Scientist: The target is a ferric uptake regulator family protein from Oscillospiraceae.

Target sequence: MATVKHSKQREAILSELRSRKDHPTAEDLYFTLKAEMPNLSLGTVYRNLNMLASDGVILKISFEGADRYDGNKELHYHFQCLECGRVTDVDMPTFDDINSKAQAYAKGRIDTHELIFSGVCDECLGAN

Starting minibinder: MPRFVIEVRLYDRRGNEYSYVSEIADADDDASDDEILDLIEDAIIRAVRRAGRRGPSSDRFRIRIRVLRQ

Predicted complex (target, then binder):
Amino acid sequence: MATVKHSKQREAILSELRSRKDHPTAEDLYFTLKAEMPNLSLGTVYRNLNMLASDGVILKISFEGADRYDGNKELHYHFQCLECGRVTDVDMPTFDDINSKAQAYAKGRIDTHELIFSGVCDECLGAN
Amino acid sequence: MPRFVIEVRLYDRRGNEYSYVSEIADADDDASDDEILDLIEDAIIRAVRRAGRRGPSSDRFRIRIRVLRQ
Repeated sequence: MATVKHSKQREAILSELRSRKDHPTAEDLYFTLKAEMPNLSLGTVYRNLNMLASDGVILKISFEGADRYDGNKELHYHFQCLECGRVTDVDMPTFDDINSKAQAYAKGRIDTHELIFSGVCDECLGAN
Repeated sequence: MPRFVIEVRLYDRRGNEYSYVSEIADADDDASDDEILDLIEDAIIRAVRRAGRRGPSSDRFRIRIRVLRQ
């Protein structure tokens, strides 16, 4: 019924996310999954992504325009090309103690940090 | 001479931005990767310190950091 249908849709969304490294938008996932699940709505995709992110199962990467999603929930950093918009993982150590180092200077309690690098990717630099 | 612009935004539990600060870190042309990472981390700490002194006090908040290479 509806509960079983939602569970299958949630599993498909999560599986698709975990199979990719290109950090898709909700629309990217929707169009990919709709080919196999013709009754899938974009609203259902958004609802499941928000639920998965809220539960800490996936990462939601906030951008102007559209959010992107990453099936890897472990802390790691991303690079966004300002020319083509592509988002990739950055293979670097995390700043694991940045929250504790900064806590002495910040009002309130620091829960988490996100870090995004921005620039122009090699492909866009080479196109010139 | 590589230049990094570090933008720091603080968000409350509801996702509202309540503070924004930027810092600049300039690396020497011959700086090693480790030296660059140290420069970036130091700039992040300075930016968070300044950002945390601004805007309304919050019980809990999240830090969003953007590092832009010039």

Nothing here is measured: all structures and binding outcomes are computed predictions.

Does the Leu37Tyr + Ser58Val candidate lose or gain affinity relative to the start?

Colleague: It gains predicted affinity and becomes the best design so far. On the binder's helix, Leu37 touches only target Met92, while the larger Tyr37 lies along Met92 through Phe95 and hydrogen-bonds to Thr94's backbone. In a binder loop, Val58 trades serine's faint contact for packing against target Ala106 and a backbone bond to Lys107. The pose shifts, changing how the binder's third strand pairs with the target. Either swap could be responsible.

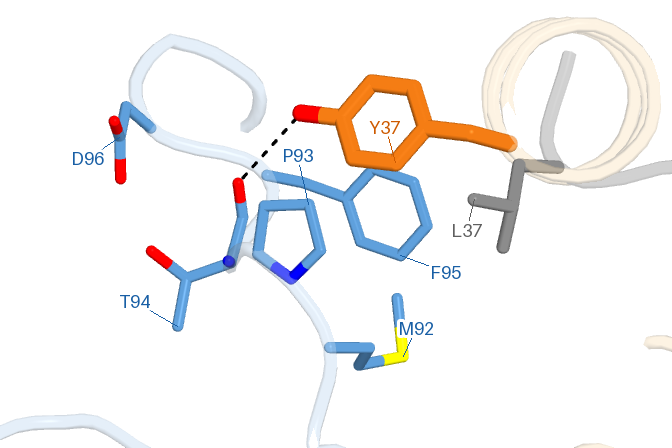
Leu37Tyr is shown with the old side chain gray, the new one orange, and target Met92 through Asp96 blue. Dashes in these pictures mark polar contacts in a single prediction; a bond that most other predictions lack is treated as absent in the text.

Scientist: Building on that, is Tyr37Trp + Ile65Leu neutral for binding?

Colleague: No, it's predicted to be very detrimental. Trp37 reaches target Phe117 but loses the Thr94 hydrogen bond. On the third strand, Leu65 pairs with target Glu114 and Ile116 instead of Ile116 and Ser118. The pairing slips, perhaps because shape matters here as well as hydrophobicity.

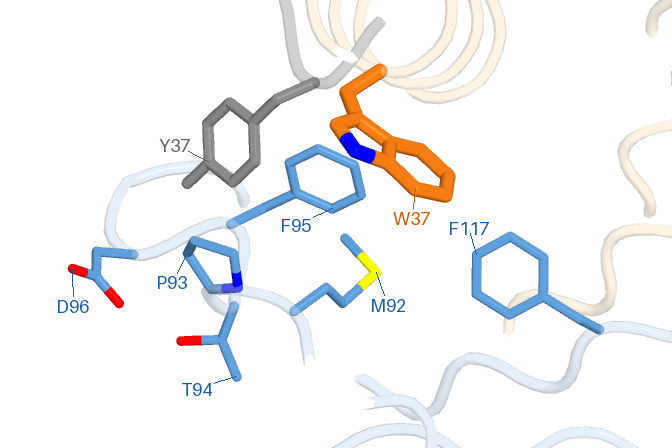
Tyr37Trp is shown beside target Met92, Thr94, Phe95 and Phe117.

Scientist: Would Arg62Thr help or hurt the interaction?

Colleague: Neither, really, in the prediction, so Arg62 stays. Threonine at this strand position still touches target Glu114, but gives up the salt bridge to it and the contacts with target Ser62 and Phe63. Those seem dispensable here.

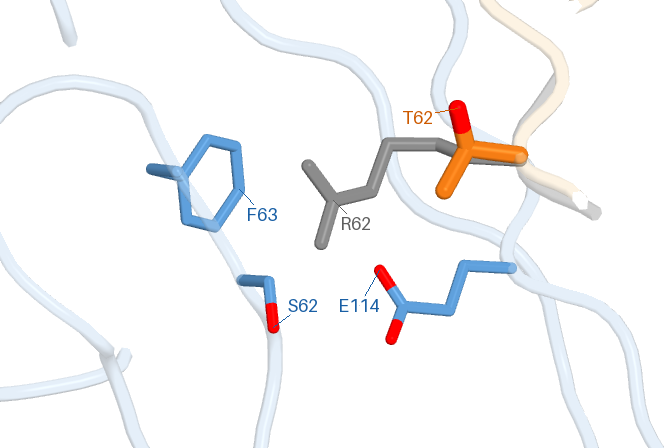
Arg62Thr appears with target Ser62, Phe63 and Glu114.

Scientist: Does Tyr37Met + Ile44Tyr lose or gain affinity?

Colleague: It's predicted to lose a great deal. Before the swaps, both helix residues rest against target Phe95, and Ile44 also meets target Ile98. The candidate can't be placed reliably, so crowding by Tyr44 is only a guess.

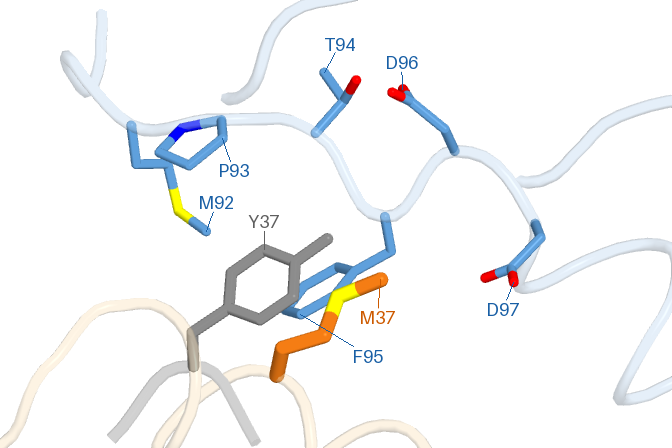
Tyr37Met is overlaid on the earlier pose beside target Met92 through Asp97.

Scientist: Is Arg64Asp a neutral swap?

Colleague: No, it's modelled as beneficial, and joins the best design so far. The strand's Arg64 forms a salt bridge with target Glu64 and a hydrogen bond with target Ser118, whereas Asp64 merely grazes target Ile116. Binder Arg66 picks up target Leu82, but the contacts don't really explain the gain.

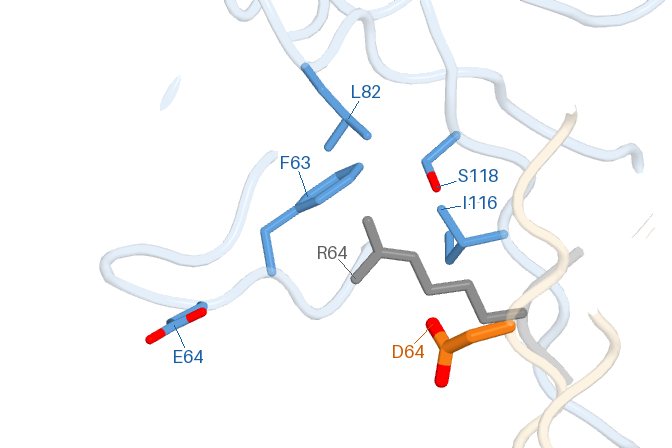
Arg64Asp is shown among target Glu64, Leu82, Ile116 and Ser118.

Scientist: Would Val58Ile + Phe61His help or hurt?

Colleague: Hurt badly, by the prediction. Ile58 loses valine's hold on target Ala106, Lys107 and Ile110. The strand's Phe61 nestles among target Ala102, Ile110 and His113, while His61 moves toward Gly108 in a shifted pose. That largely hydrophobic patch may suit a polar ring poorly.

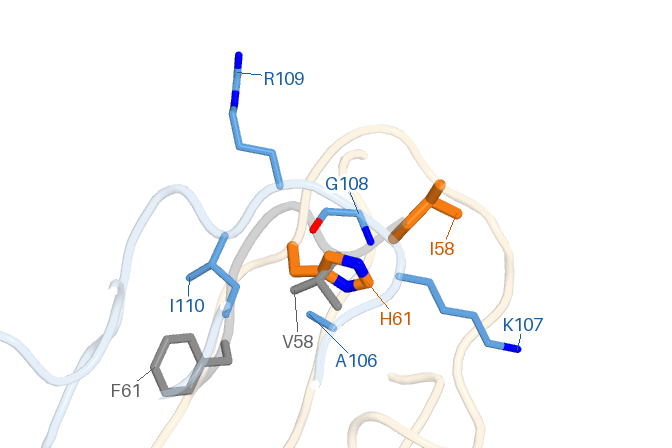
Val58Ile + Phe61His appears with target Ala106 through Ile110, the old binder overlaid on the new pose.

Scientist: Does affinity rise or fall with Asp64Arg + Arg66Glu?

Colleague: Predicted affinity falls. Arg64 only brushes target Ile116 and Ser118, and Glu66 keeps arginine's contact with target Leu82, so the contacts say little. Undoing the earlier favorable swap plausibly contributes.

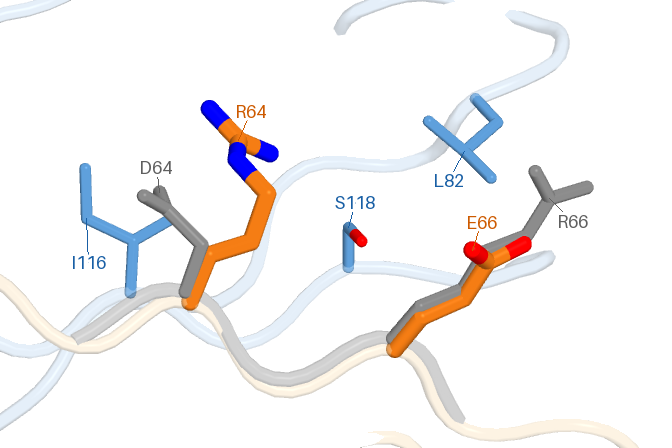
Asp64Arg + Arg66Glu is shown with target Leu82, Ile116 and Ser118.

Scientist: Is Arg62Tyr + Arg69Ala neutral as far as binding goes?

Colleague: No, it's computed to be detrimental. Tyr62 lies against target Glu114 and Ile116 without arginine's salt bridge or hydrogen bond, and binder position 69 has no stable contact either way. Threonine loses the same bonds harmlessly, so the cause is unclear.

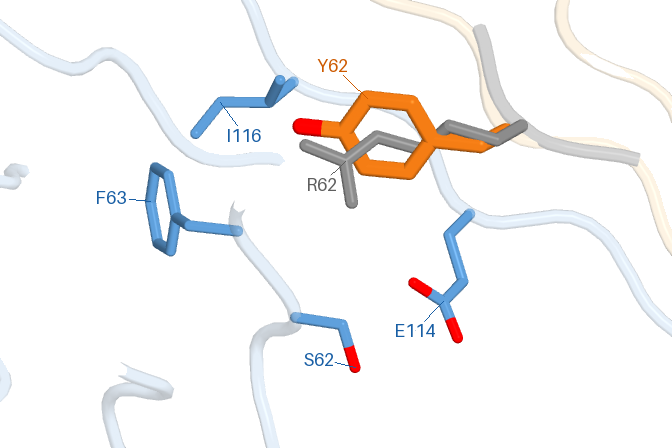
Arg62Tyr appears beside target Ser62, Phe63, Glu114 and Ile116.

Scientist: Would Phe61Gln + Arg62Asn help or hurt?

Colleague: They're expected to hurt. The pose shifts, and Gln61 pairs with target Arg109 and Asp111 instead of Glu114, losing phenylalanine's packing against Ala102 and His113. Asn62 leaves target Glu114 for hydrogen bonds to Thr112. The new polar bonds may not repay the lost burial.

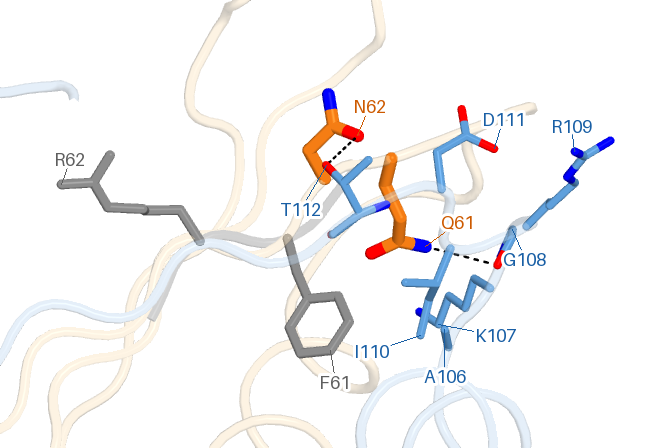
Phe61Gln + Arg62Asn is shown with target Ala106 through Thr112, the old binder overlaid on the new pose.

Scientist: Does Glu41Arg + Ser57Tyr lose or gain affinity?

Colleague: It gains in the prediction, and both swaps enter the best design so far. On the helix, Glu41 forms a salt bridge with target Lys101; Arg41 bridges to target Asp97 instead, despite that lysine's nearby positive charge. In the loop, the larger Tyr57 extends serine's contact with target Lys107 to Gly108. Neither swap is tried alone, so the credit can't be divided.

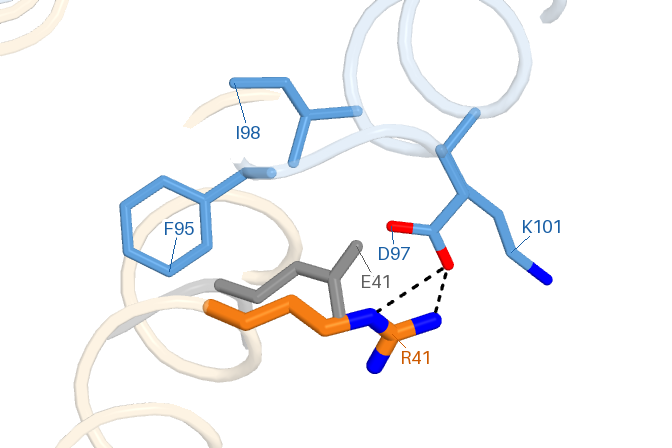
Glu41Arg is shown among target Phe95, Asp97, Ile98 and Lys101.

Scientist: Is Arg41Lys neutral?

Colleague: Yes, neutral as modelled, so Arg41 stays. Lysine preserves the contact with target Phe95 and the bridge to Asp97, suggesting either positive side chain serves.

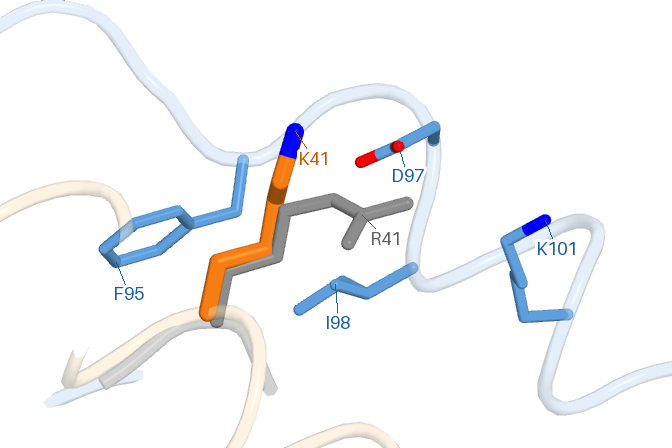
Arg41Lys appears with target Phe95, Asp97, Ile98 and Lys101.

Scientist: Would Ile65Val + Val67Ile help or hurt?

Colleague: Neither, by the prediction, and they aren't kept. Val65 still touches target Leu115 and Phe117, and both positions retain their backbone bonds. Both side chains are beta-branched and favor strands, which probably makes the exchange easy.

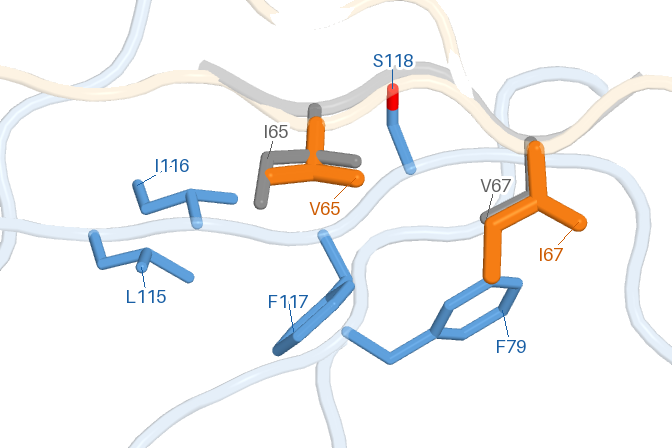
Ile65Val + Val67Ile is shown beside target Phe79 and Leu115 through Ser118.

Scientist: Does Arg60Leu + Ile63Met lose or gain affinity?

Colleague: It loses heavily in predicted affinity. Leu60 trades the salt bridge with target Glu114 for contact with Ile110. The longer Met63 reaches target Ile98 and Ala102 but loses isoleucine's Leu115 contact and Ile116 backbone bond. The pose shifts, suggesting that one or both original residues keep the strand aligned.

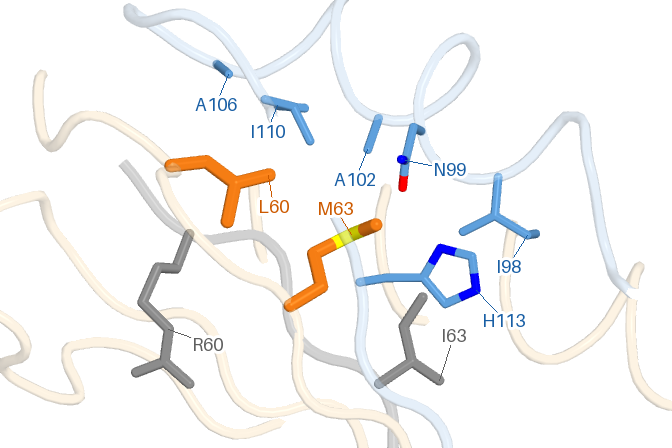
Arg60Leu + Ile63Met appears with target Ile98, Ala102, Ile110 and His113, the old binder overlaid on the new pose.

Scientist: Is Ile44Phe + Ile63Tyr neutral for binding?

Colleague: No, it's predicted to be severely detrimental. Ile44 normally meets target Phe95 and Ile98, and Ile63 meets target His113 and Leu115. No trustworthy arrangement emerges with the two rings, which may overfill the interface.

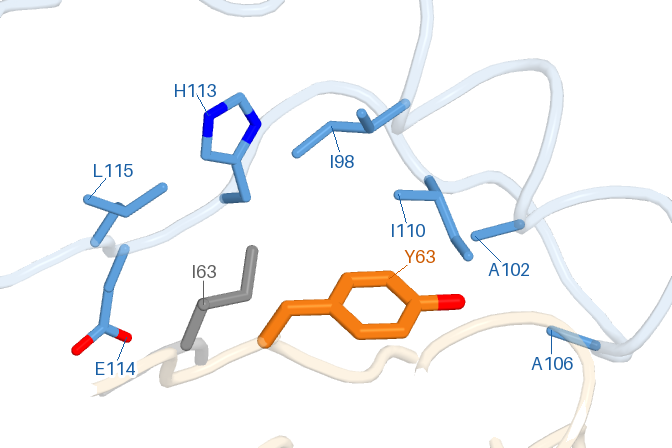
Ile63Tyr is overlaid on the earlier pose among target Ile98, Ile110, His113 and Leu115.

Scientist: Would Arg66Lys help or hurt?

Colleague: The computed binding hardly changes, so Arg66 remains. Both long, positive side chains lean against target Leu82, so arginine's particular tip seems unnecessary.

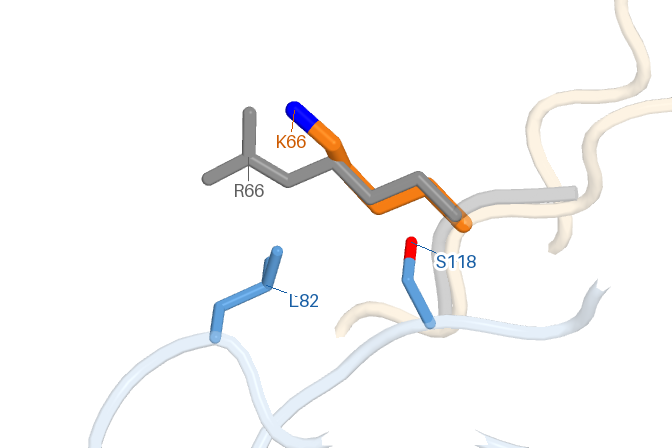
Arg66Lys is shown with target Leu82 and Ser118.

Scientist: Does Arg62Ile + Ile65Gln lose or gain affinity?

Colleague: Predicted affinity drops sharply. Ile62 touches target Thr112 in place of Glu114 and Ile116. Gln65 loses target Phe117, and its backbone pairing slips to Glu114 and Ile116. A polar amide probably suits the hydrophobic Leu115 and Phe117 surface poorly, though either swap may contribute.

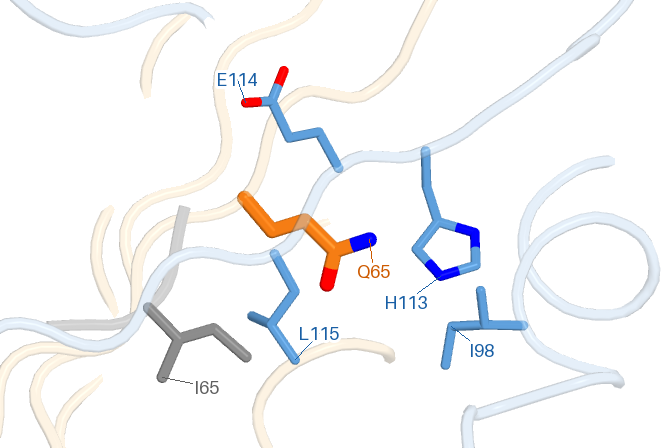
Ile65Gln appears with target Ile98 and His113 through Leu115, the old binder overlaid on the new pose.

Scientist: Which design is best overall?

Colleague: The one carrying Leu37Tyr + Glu41Arg + Ser57Tyr + Ser58Val + Arg64Asp. It's predicted to bind far better than the start, with a confidently modelled interface.

Final sequence: MPRFVIEVRLYDRRGNEYSYVSEIADADDDASDDEIYDLIRDAIIRAVRRAGRRGPYVDRFRIDIRVLRQ

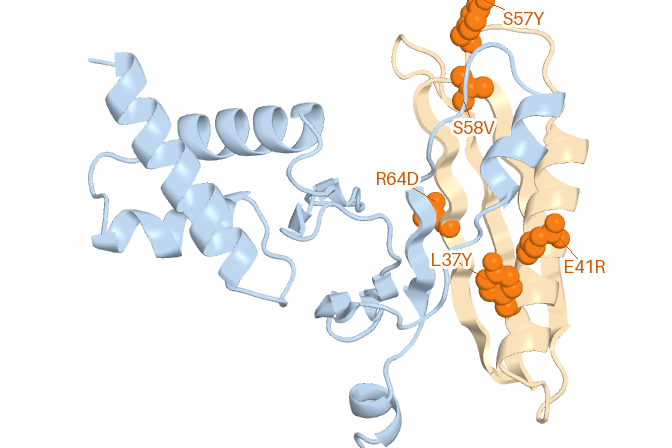
The whole complex shows the target in pale blue and the binder in pale orange, with side chains that differ from the start as orange spheres.

Scientist: What does this target want from a binder?

Colleague: The predictions favor a strand paired with target Glu114, Ile116 and Ser118, beside a helix covering target Phe95 and Ile98. On the binder's strand, that means Phe61, Ile63, and isoleucine or valine at 65 and 67, with Arg60 reaching target Glu114. Aspartate beats arginine at binder position 64, while 62 tolerates threonine and 66 lysine.

On the binder's helix, they favor Tyr37 along the target's Met92 to Phe95 loop, a positive residue at 41 facing target Asp97, and a compact Ile44. The binder's loop does well with Tyr57 and Val58 against target Ala106 through Gly108.

They disfavor candidates with aromatic rings at binder position 44, longer or bulkier residues at 63, polar ones at 61 or 65, or replacements for Tyr37, though these warnings all come from paired swaps. Above all, they favor preserving the strand's alignment: every large predicted loss comes with a shifted or unresolved pose.